Substitutions in a nanobody designed against Daldinia glutathione S-transferase

Target, glutathione S-transferase from Daldinia: MQPIKIYNGPHGQGPNPWKPIIIAEELGLPYEIVWIPYSEIKSEPYTSLNPNGRLPAMIDPNKNVTLWESGAIINYLITIYDKDLKLTYGDDRLEEKWQLQSWLMFQMSGQGPMFGQKIWFTHIHIEQNLQTAIDRYGNEAKRIMGVVNNSLHKQRQKRGLSDHDPVWLVGDKCTYADLSFVSWNTLLGTIFPGGSLDLEKEFPEYFRWHANMIKRPATKKVLEFREEEISGR

Starting nanobody, numbered sequentially along the chain: QVQLVESGGGLVQAGGSLRLSCVVSGSSSIILRSGWYRQAPGKQRELVAAINMDGQTNYVDSVKGRFTISKDNAKKTVYLQMNSLKPEDTADYFCNLKVLGTSGGEVWGQGTQVTVSS

Predicted complex (target, then binder):
């Protein structure tokens, strides 16, 4: 099978392309990262792949599919290539199958955008000290983490799990829904600088859940590769 | 892990020019925003100029038209070109970065002194 092409920015700095890359690695799919400068993503030819002029985009030469939006790419990879239901549920677990979509959409509409806006107003915006905006997005980011933390706690109780057992958003295994949060979680130090978040104390289920995801061999491999790219090695 | 080394300060006559440099070394992080700050004796540190990853710039009013911030990504260097210097520009000048990553936060240089004599 030919490698699936996934477009990523220089040094891998943006978190969204890493979402489908983690899924491809977890499924054992051959993929190629196509590195593209940020100066090229707002114009042709890249905007023919992604009309929003952002990353990622995907080309699957095996199926003649070009696709954009990190969540859509994840859905595509799971639907087409997760034949063994490694990271999803089948129709015999219909409610759980569709609950995965709720969590993916929550990551797409909540975690990513609100974490991103917190970073932008805190660190990137040329006008600094817009404190009401910074507080707004910081509070919303913590509220979103609380939703995840509370849901994981309810899953632990429902399934009778001990504090040391892994717990997942839906059902009894790690899925694409859990993994979709990983790359944005790695930026929590930037989102909440200067010790303004004690993740383990404030969101203990979130903390353990993230720790359990990043220990997975395929996810760990991707995160280590990303760290090498960020460092310029 | 990121380290900042400022240079280019010194003594200059009013109306003269200086170019400050901030060399970024040991970098393993993405730079979101760079800035020059200054602190005169007995005063609070103030922003002088900033440039973000999109190339947008901002300046304190007192230096607009006289100072220019720029960056050279290949040399990993941030510059502050200071023209038409005034005695009130006398201060310690500090380079500041905002960086991306799990550790995230600000990185400061040790500072370089600029003295403008009348």
């Amino acid at each position: 099978m030919q490698p699936i092409k996934i477009y990523n920015g220089p040094h891998g700095q943006g978190p969204n392309p890493w979402k489908p890359i983690i899924i491809a690695e977890e499924l054992g799919l051959p993929y190629e990262i196509v590195w593209i400068p940020y100066s090229e993503i707002k114009s042709e030819p890249y905007t023919s792949l992604n009309p929003n002029g952002r990353l990622p985009a995907m080309i699957d030469p095996n199926k003649n599919v070009t696709l954009w939006e990190s969540g859509a790419i994840i859905n595509y990879l799971i639907t087409i290539y997760d034949k063994d239901l490694k990271l999803t549920y089948g129709d015999d677990r219909l409610e759980e199958k569709w609950q995965l979509q709720s969590w993916l959409m929550f990551q797409m509409s909540g975690q990513g955008p609100m974490f991103g806006q917190k970073i932008w107003f805190t660190h990137i915006h040329i006008e600094q000290n817009l404190q009401t905006a910074i507080d707004r997005y910081g509070n919303e980011a913590k509220r979103i983490m609380g939703v995840v933390n509370n849901s994981l706690h309810k899953q632990r109780q429902k399934r009778g799990l001990s504090d040391h057992d892994p717990v997942w958003l839906v059902g009894d295994k790690c899925t694409y829904a859990d993994l979709s949060f990983v790359s944005w979680n790695t930026l929590l130090g930037t989102i909440f600088p200067g010790g303004s978040l004690d993740l383990e104390k404030e969101f203990p289920e979130y903390f353990r859940w993230h720790a359990n995801m990043i220990k997975r061999p395929a996810t760990k491999k991707v995160l280590e590769f990303r760290e090498e790219e960020i460092s310029g090695r | 892990q990121v380290q900042l080394v400022e240079s280019g300060g010194g003594l200059v006559q009013a109306g003269g020019s200086l170019r400050l440099s901030c060399v970024v070394s040991g970098s393993s992080s993405i730079i979101l925003r760079s800035g020059w700050y200054r602190q005169a004796p007995g005063k609070q540190r103030e922003l002088v100029a900033a440039i973000n990853m999109d190339g947008q710039t901002n300046y304190v009013d007192s230096v607009k038209g006289r100072f220019t911030i720029s960056k050279d990504n290949a040399k990993k260097t941030v510059y502050l070109q200071m023209n038409s210097l005034k005695p009130e520009d006398t201060a310690d000048y500090f380079c500041n970065l905002k960086v991306l990553g799990t550790s995230g936060g600000e990185v400061w240089g040790q500072g370089t002194q600029v003295t403008v004599s009348s």

All structures and outcomes below were computed, and no affinity was measured.

(1) The first candidate carried N52M+G104N. In the starting binder, Asn52 of CDR2 hydrogen-bonded to the backbone of target Ile124 and packed against Ile124 and Ile126, while Gly104 of CDR3 grazed target Gly189 and Thr190. The predicted outcome was a large loss of affinity. The candidate had no reliable pose from which to read contacts. Methionine cannot reproduce the amide's hydrogen bond, which may have mattered, but the change at 104 could also have contributed.

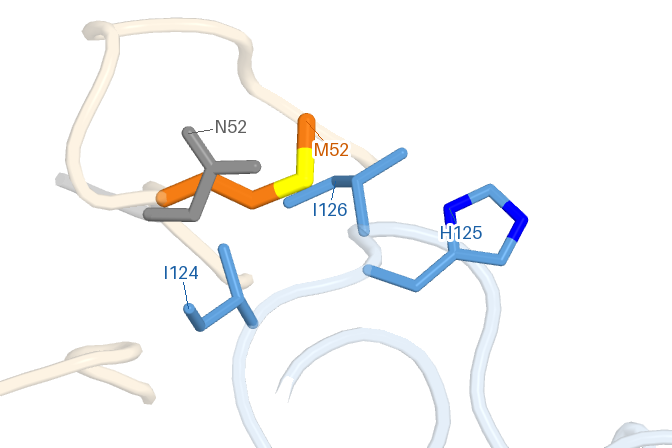
N52M beside target Ile124, His125 and Ile126, with the variant laid onto the earlier pose (old side chain gray, new side chain orange, target residues blue). These views use one predicted model apiece and draw its polar contacts as dashes; the discussion ignores those that don't recur across predictions.

(2) R33S replaced a CDR1 arginine that lay against target His123 and Gln128 and hydrogen-bonded to the backbone of Ile126. According to the prediction, the substitution made the binder worse at holding the target. Ser33 formed a hydrogen bond to the backbone of target His123 but kept none of the arginine's contacts. A short side chain probably could not span this stretch of the target.

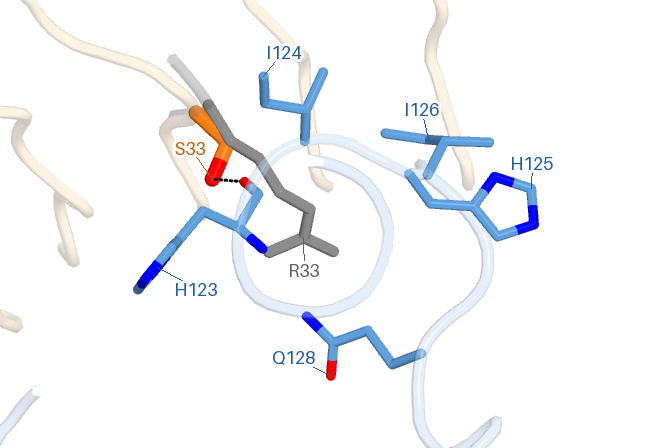
R33S with target His123, Ile124, His125, Ile126 and Gln128.

(3) N52M+L100T altered Asn52, the partner of target Ile124 and Ile126, together with Leu100 of CDR3, which packed against target Gln13, Leu187 and Thr190. The modelled grip on the target loosened greatly, and the binder could not be placed with confidence. Threonine offers less nonpolar surface than leucine, so both substitutions plausibly carried a cost. N52M was, however, shared with candidate 1.

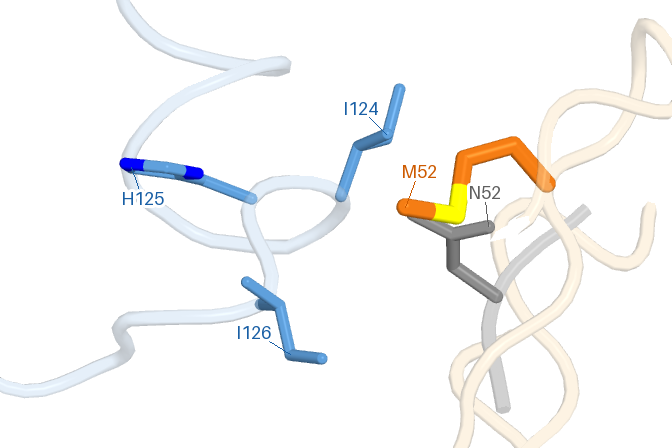
N52M with target Ile124, His125 and Ile126.

(4) A50V+N52E changed two CDR2 residues: Ala50, in marginal contact with target Ile126, and Asn52, bonded to the Ile124 backbone. Relative to the incumbent, still the starting design, the pair sharply reduced predicted binding. Again no dependable pose emerged. Glutamate would put a charge beside the target's isoleucines and cannot donate a hydrogen bond as asparagine does. The pattern pointed to a need for Asn52, although it was never substituted alone.

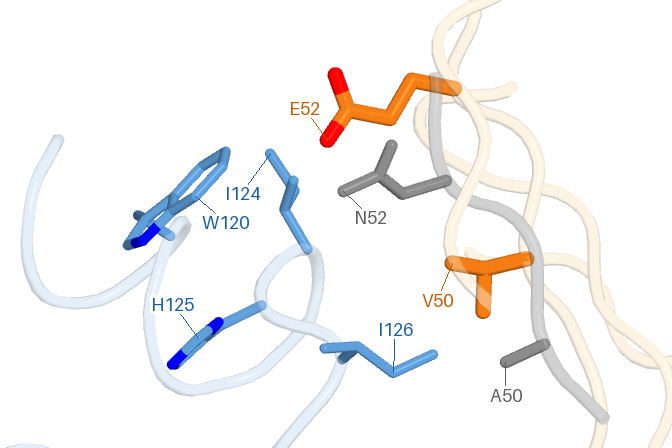
A50V+N52E with target Trp120, Ile124, His125 and Ile126.

(5) In S29D+N58K, the residues replaced were Ser29 of CDR1, which brushed target Ile230, and Asn58 of CDR2, which rested on target Ile126. The pair helped computed binding, and this candidate became the incumbent. Asp29 remained peripheral, whereas Lys58 packed against target Ile126 and Glu127 and formed a salt bridge with the latter. Lysine suits such a site, having a nonpolar stem and a charged tip, but the gain could not be assigned to either substitution alone.

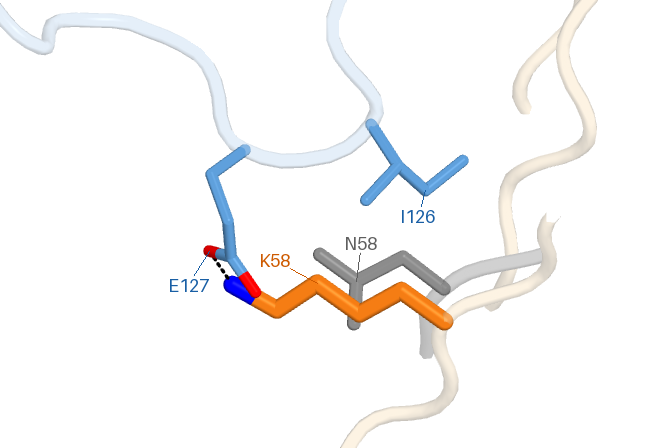
N58K with target Ile126 and Glu127.

(6) K58L replaced the lysine that lay along target Ile126 and paired with Glu127. This variant was predicted to bind about as tightly as the incumbent, which was retained. Leu58 kept the Ile126 contact and lost those with Glu127. The salt bridge therefore appeared dispensable: either nonpolar packing compensated for it, or the previous gain owed something to Asp29.

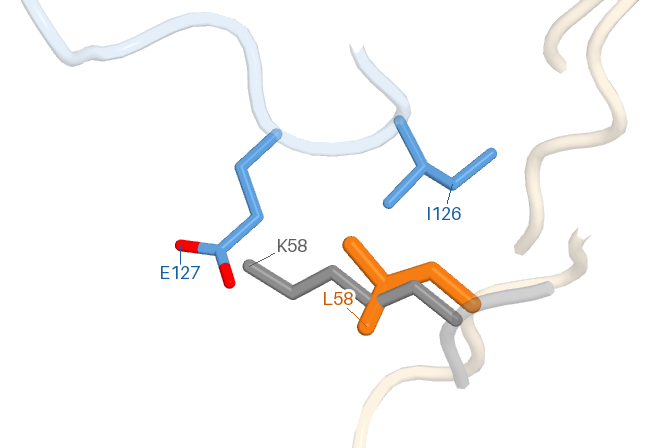
K58L with target Ile126 and Glu127.

(7) L32Y+L100I changed Leu32 of CDR1, which sat against target His123 and Ile124, and Leu100, then in contact with target Gln13 and Thr190. The prediction was a loss of affinity. Tyr32 kept the leucine's partners and added target Ile119 and Thr190, but Ile100 made only glancing contact with Thr190. Binder Arg33 also lost its packing on His123 and its hydrogen bonds to the backbone of His125 and Ile126. The larger ring may have displaced its neighbor, or the β-branched isoleucine may have fitted poorly; the two effects were not separated.

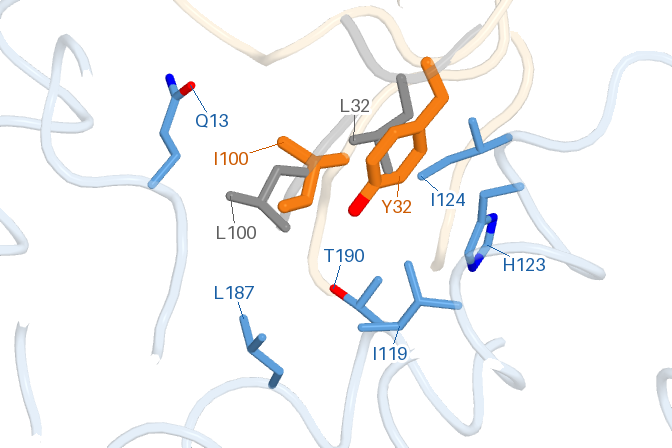
L32Y+L100I with target Gln13, Ile119, His123, Ile124, Leu187 and Thr190.

(8) T102Y replaced a CDR3 threonine that, in the incumbent, only skimmed target Thr186, Gly189 and Thr190. The modelled binder was no better or worse at holding the target, and the substitution was not kept. Tyr102 made just a faint contact with Gly189, suggesting that the ring found no surface to settle against.

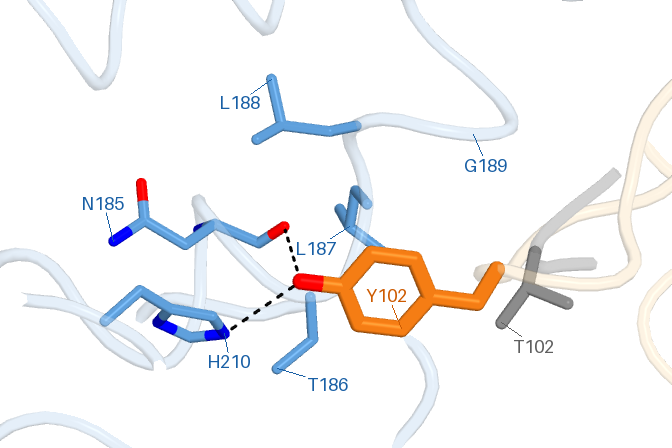
T102Y with target Asn185, Thr186, Leu187, Leu188, Gly189 and His210.

(9) K98H changed a CDR3 lysine that packed against target His123 and hydrogen-bonded to Gln128 and the backbone of Thr122. The predicted grip tightened, and His98 was carried forward. It both packed against and hydrogen-bonded to target His123. The lysine's other partners passed to nearby binder residues: framework Tyr37 bonded to Gln128, and Arg33 bonded to the Thr122 backbone while giving up that of Ile126. The compact ring probably suited His123 and allowed this rearrangement, and removing a positive charge near Arg33 may also have helped.

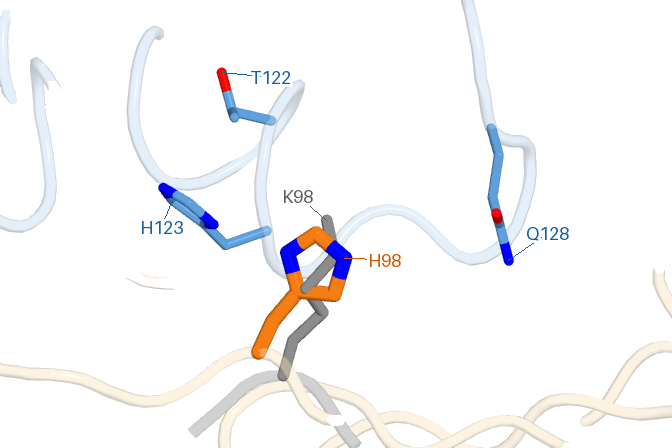
K98H with target Thr122, His123 and Gln128.

(10) S28N replaced a CDR1 serine in light contact with target Ile230 and Ser231. It did essentially nothing to computed binding, and the incumbent stood. Asn28 nevertheless packed against target His11 and Ile230 and hydrogen-bonded to the Glu229 backbone, while its own backbone bonded to Gln13 and the Ile230 backbone. These contacts did not explain the unchanged outcome, although exposed hydrogen bonds often do little more than replace bonds to water.

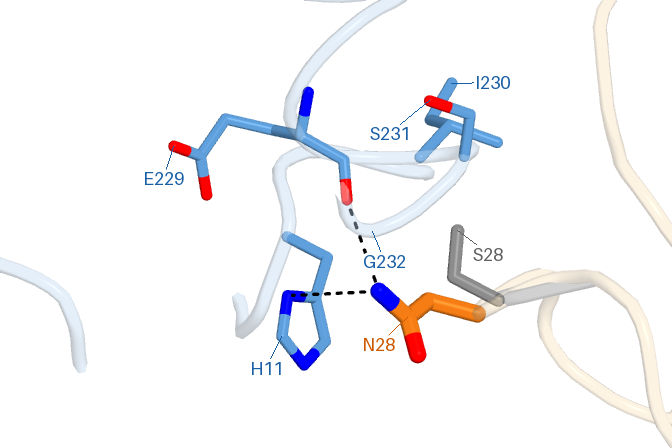
S28N with target His11, Glu229, Ile230, Ser231 and Gly232, the old binder laid onto the new pose.

(11) S28V+D54N changed Ser28, at the margin of target Ile230 and Ser231, and Asp54 of CDR2, which grazed target Ile124. The pair neither helped nor hurt predicted binding and was dropped. Val28 stayed as loosely engaged as the serine, Asn54 brushed target Trp120 and Ile124, and binder Leu47 gained a contact with Gln128. Both substituted side chains were probably too peripheral to matter.

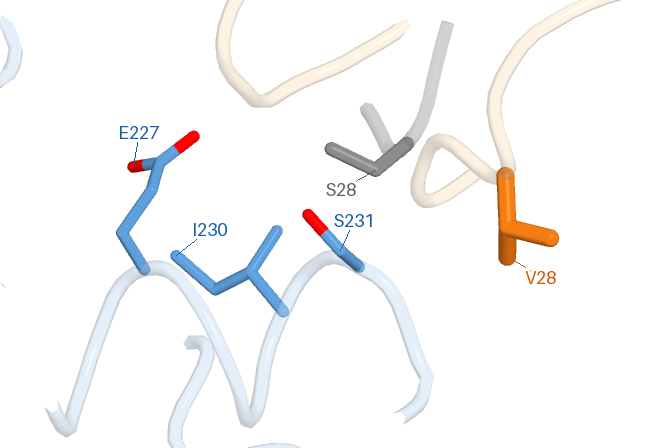
S28V with target Glu227, Ile230 and Ser231.

(12) S28N+L100M replaced the lightly engaged Ser28 along with Leu100, which in the incumbent lay against target Leu187 and Thr190. The variant was expected to bind about as tightly as the incumbent and was not adopted. Asn28 again engaged target His11, Glu229 and Ile230, while Met100 kept Leu187 and exchanged Thr190 for Gln13. Since S28N alone had been neutral, flexible, nonpolar methionine appeared to be an adequate stand-in for leucine.

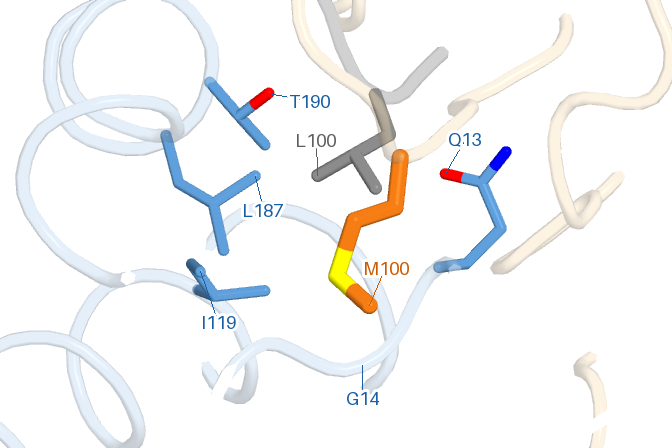
L100M with target Gln13, Gly14, Ile119, Leu187 and Thr190.

(13) S28N+G101L changed Ser28, beside target Ile230 and Ser231, and Gly101 of CDR3, whose backbone hydrogen-bonded to target Thr190. The predicted outcome was a gain of affinity, and both substitutions entered the incumbent. Leu101 packed against target Gln13 and Ile230. Asn28 made the contacts seen in candidate 10 and also hydrogen-bonded to His11. Binder Leu100 traded its packing on Thr190 for Ile119, and the backbones of Leu100 and Thr102 now bonded to Thr190. Given that S28N alone was neutral, Leu101 probably supplied the gain by covering surface that glycine could not, though it may have needed Asn28 to do so.

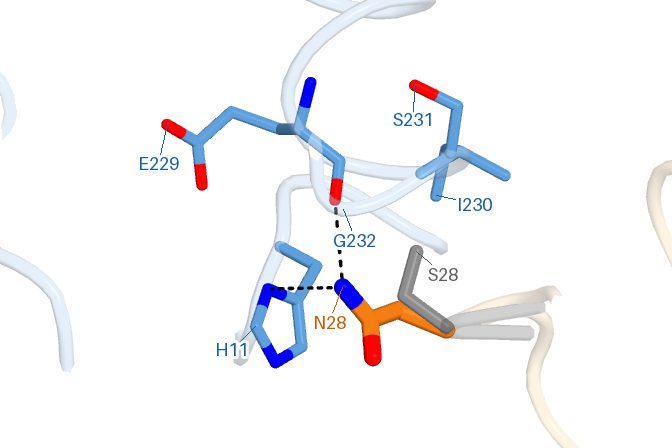
S28N with target His11, Glu229, Ile230, Ser231 and Gly232, the old binder laid onto the new pose.

(14) L100W replaced the leucine that now packed against target Ile119 and Leu187 and bonded through its backbone to Thr190. In the prediction, the binder became worse at holding the target. Trp100 kept those contacts, added packing on target Gln13, Gly14 and Pro15, and hydrogen-bonded to the Gln13 backbone; binder Leu101 also reached Leu187. However, the backbone hydrogen bonds from binder Thr102 to Thr190 and from Gly104 to Gly189 were lost. The bulky indole probably pushed the rest of CDR3 out of position.

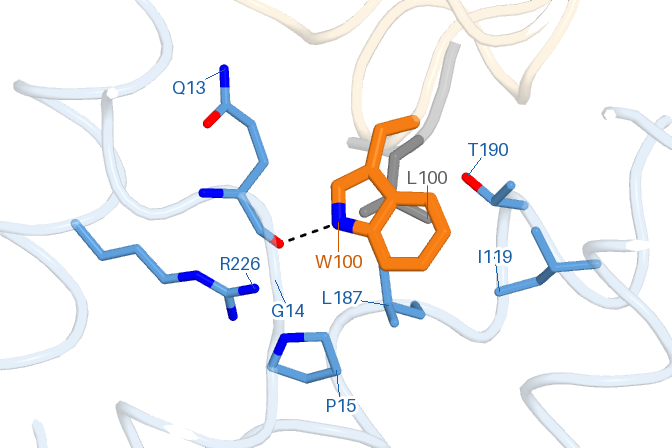
L100W with target Gln13, Gly14, Pro15, Ile119, Leu187, Thr190 and Arg226.

The best design was candidate 13, carrying S28N+S29D+N58K+K98H+G101L. It was predicted to bind far better than the starting nanobody, with a confidently modelled interface.

Final sequence: QVQLVESGGGLVQAGGSLRLSCVVSGSNDIILRSGWYRQAPGKQRELVAAINMDGQTKYVDSVKGRFTISKDNAKKTVYLQMNSLKPEDTADYFCNLHVLLTSGGEVWGQGTQVTVSS

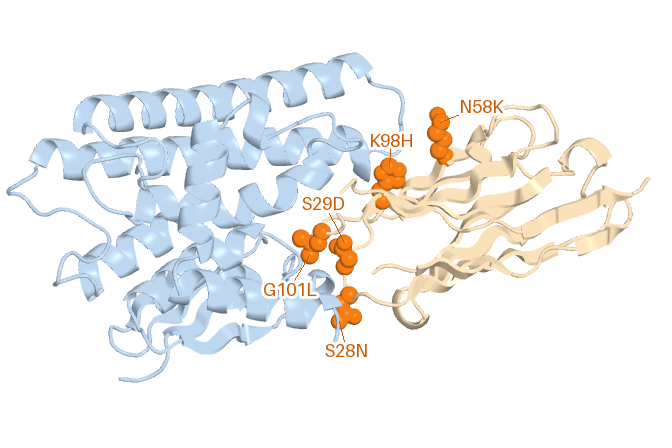
The whole final complex, with the target in pale blue, the binder in pale orange and the side chains that differ from the start as orange spheres.

The predictions favored a binder that held the target segment from Thr122 to Gln128 through both packing and hydrogen bonds. On the binder, this meant a long, hydrogen-bonding arginine at 33, histidine at 98 against target His123, and apparently the small amide of Asn52 at the Ile124 backbone. Leu32 and Met53 supplied nonpolar contact with target Ile124, and either lysine or leucine served at 58 against Ile126.

At the neighboring surface, the predictions favored medium-sized nonpolar side chains: leucine at binder position 100, with methionine tolerated, near target Leu187, and leucine at 101 against Gln13 and Ile230, accompanied by Asn28. The CDR3 backbone needed, by inference, to stay within bonding reach of target Gly189 and Thr190. The predictions argued against serine at 33 and tryptophan at 100 and, less certainly because they were tried only in pairs, against replacing Asn52, enlarging Leu32 or placing a β-branched residue at 100. Additional contacts were no guarantee of better predicted binding, particularly when established hydrogen bonds were lost in exchange.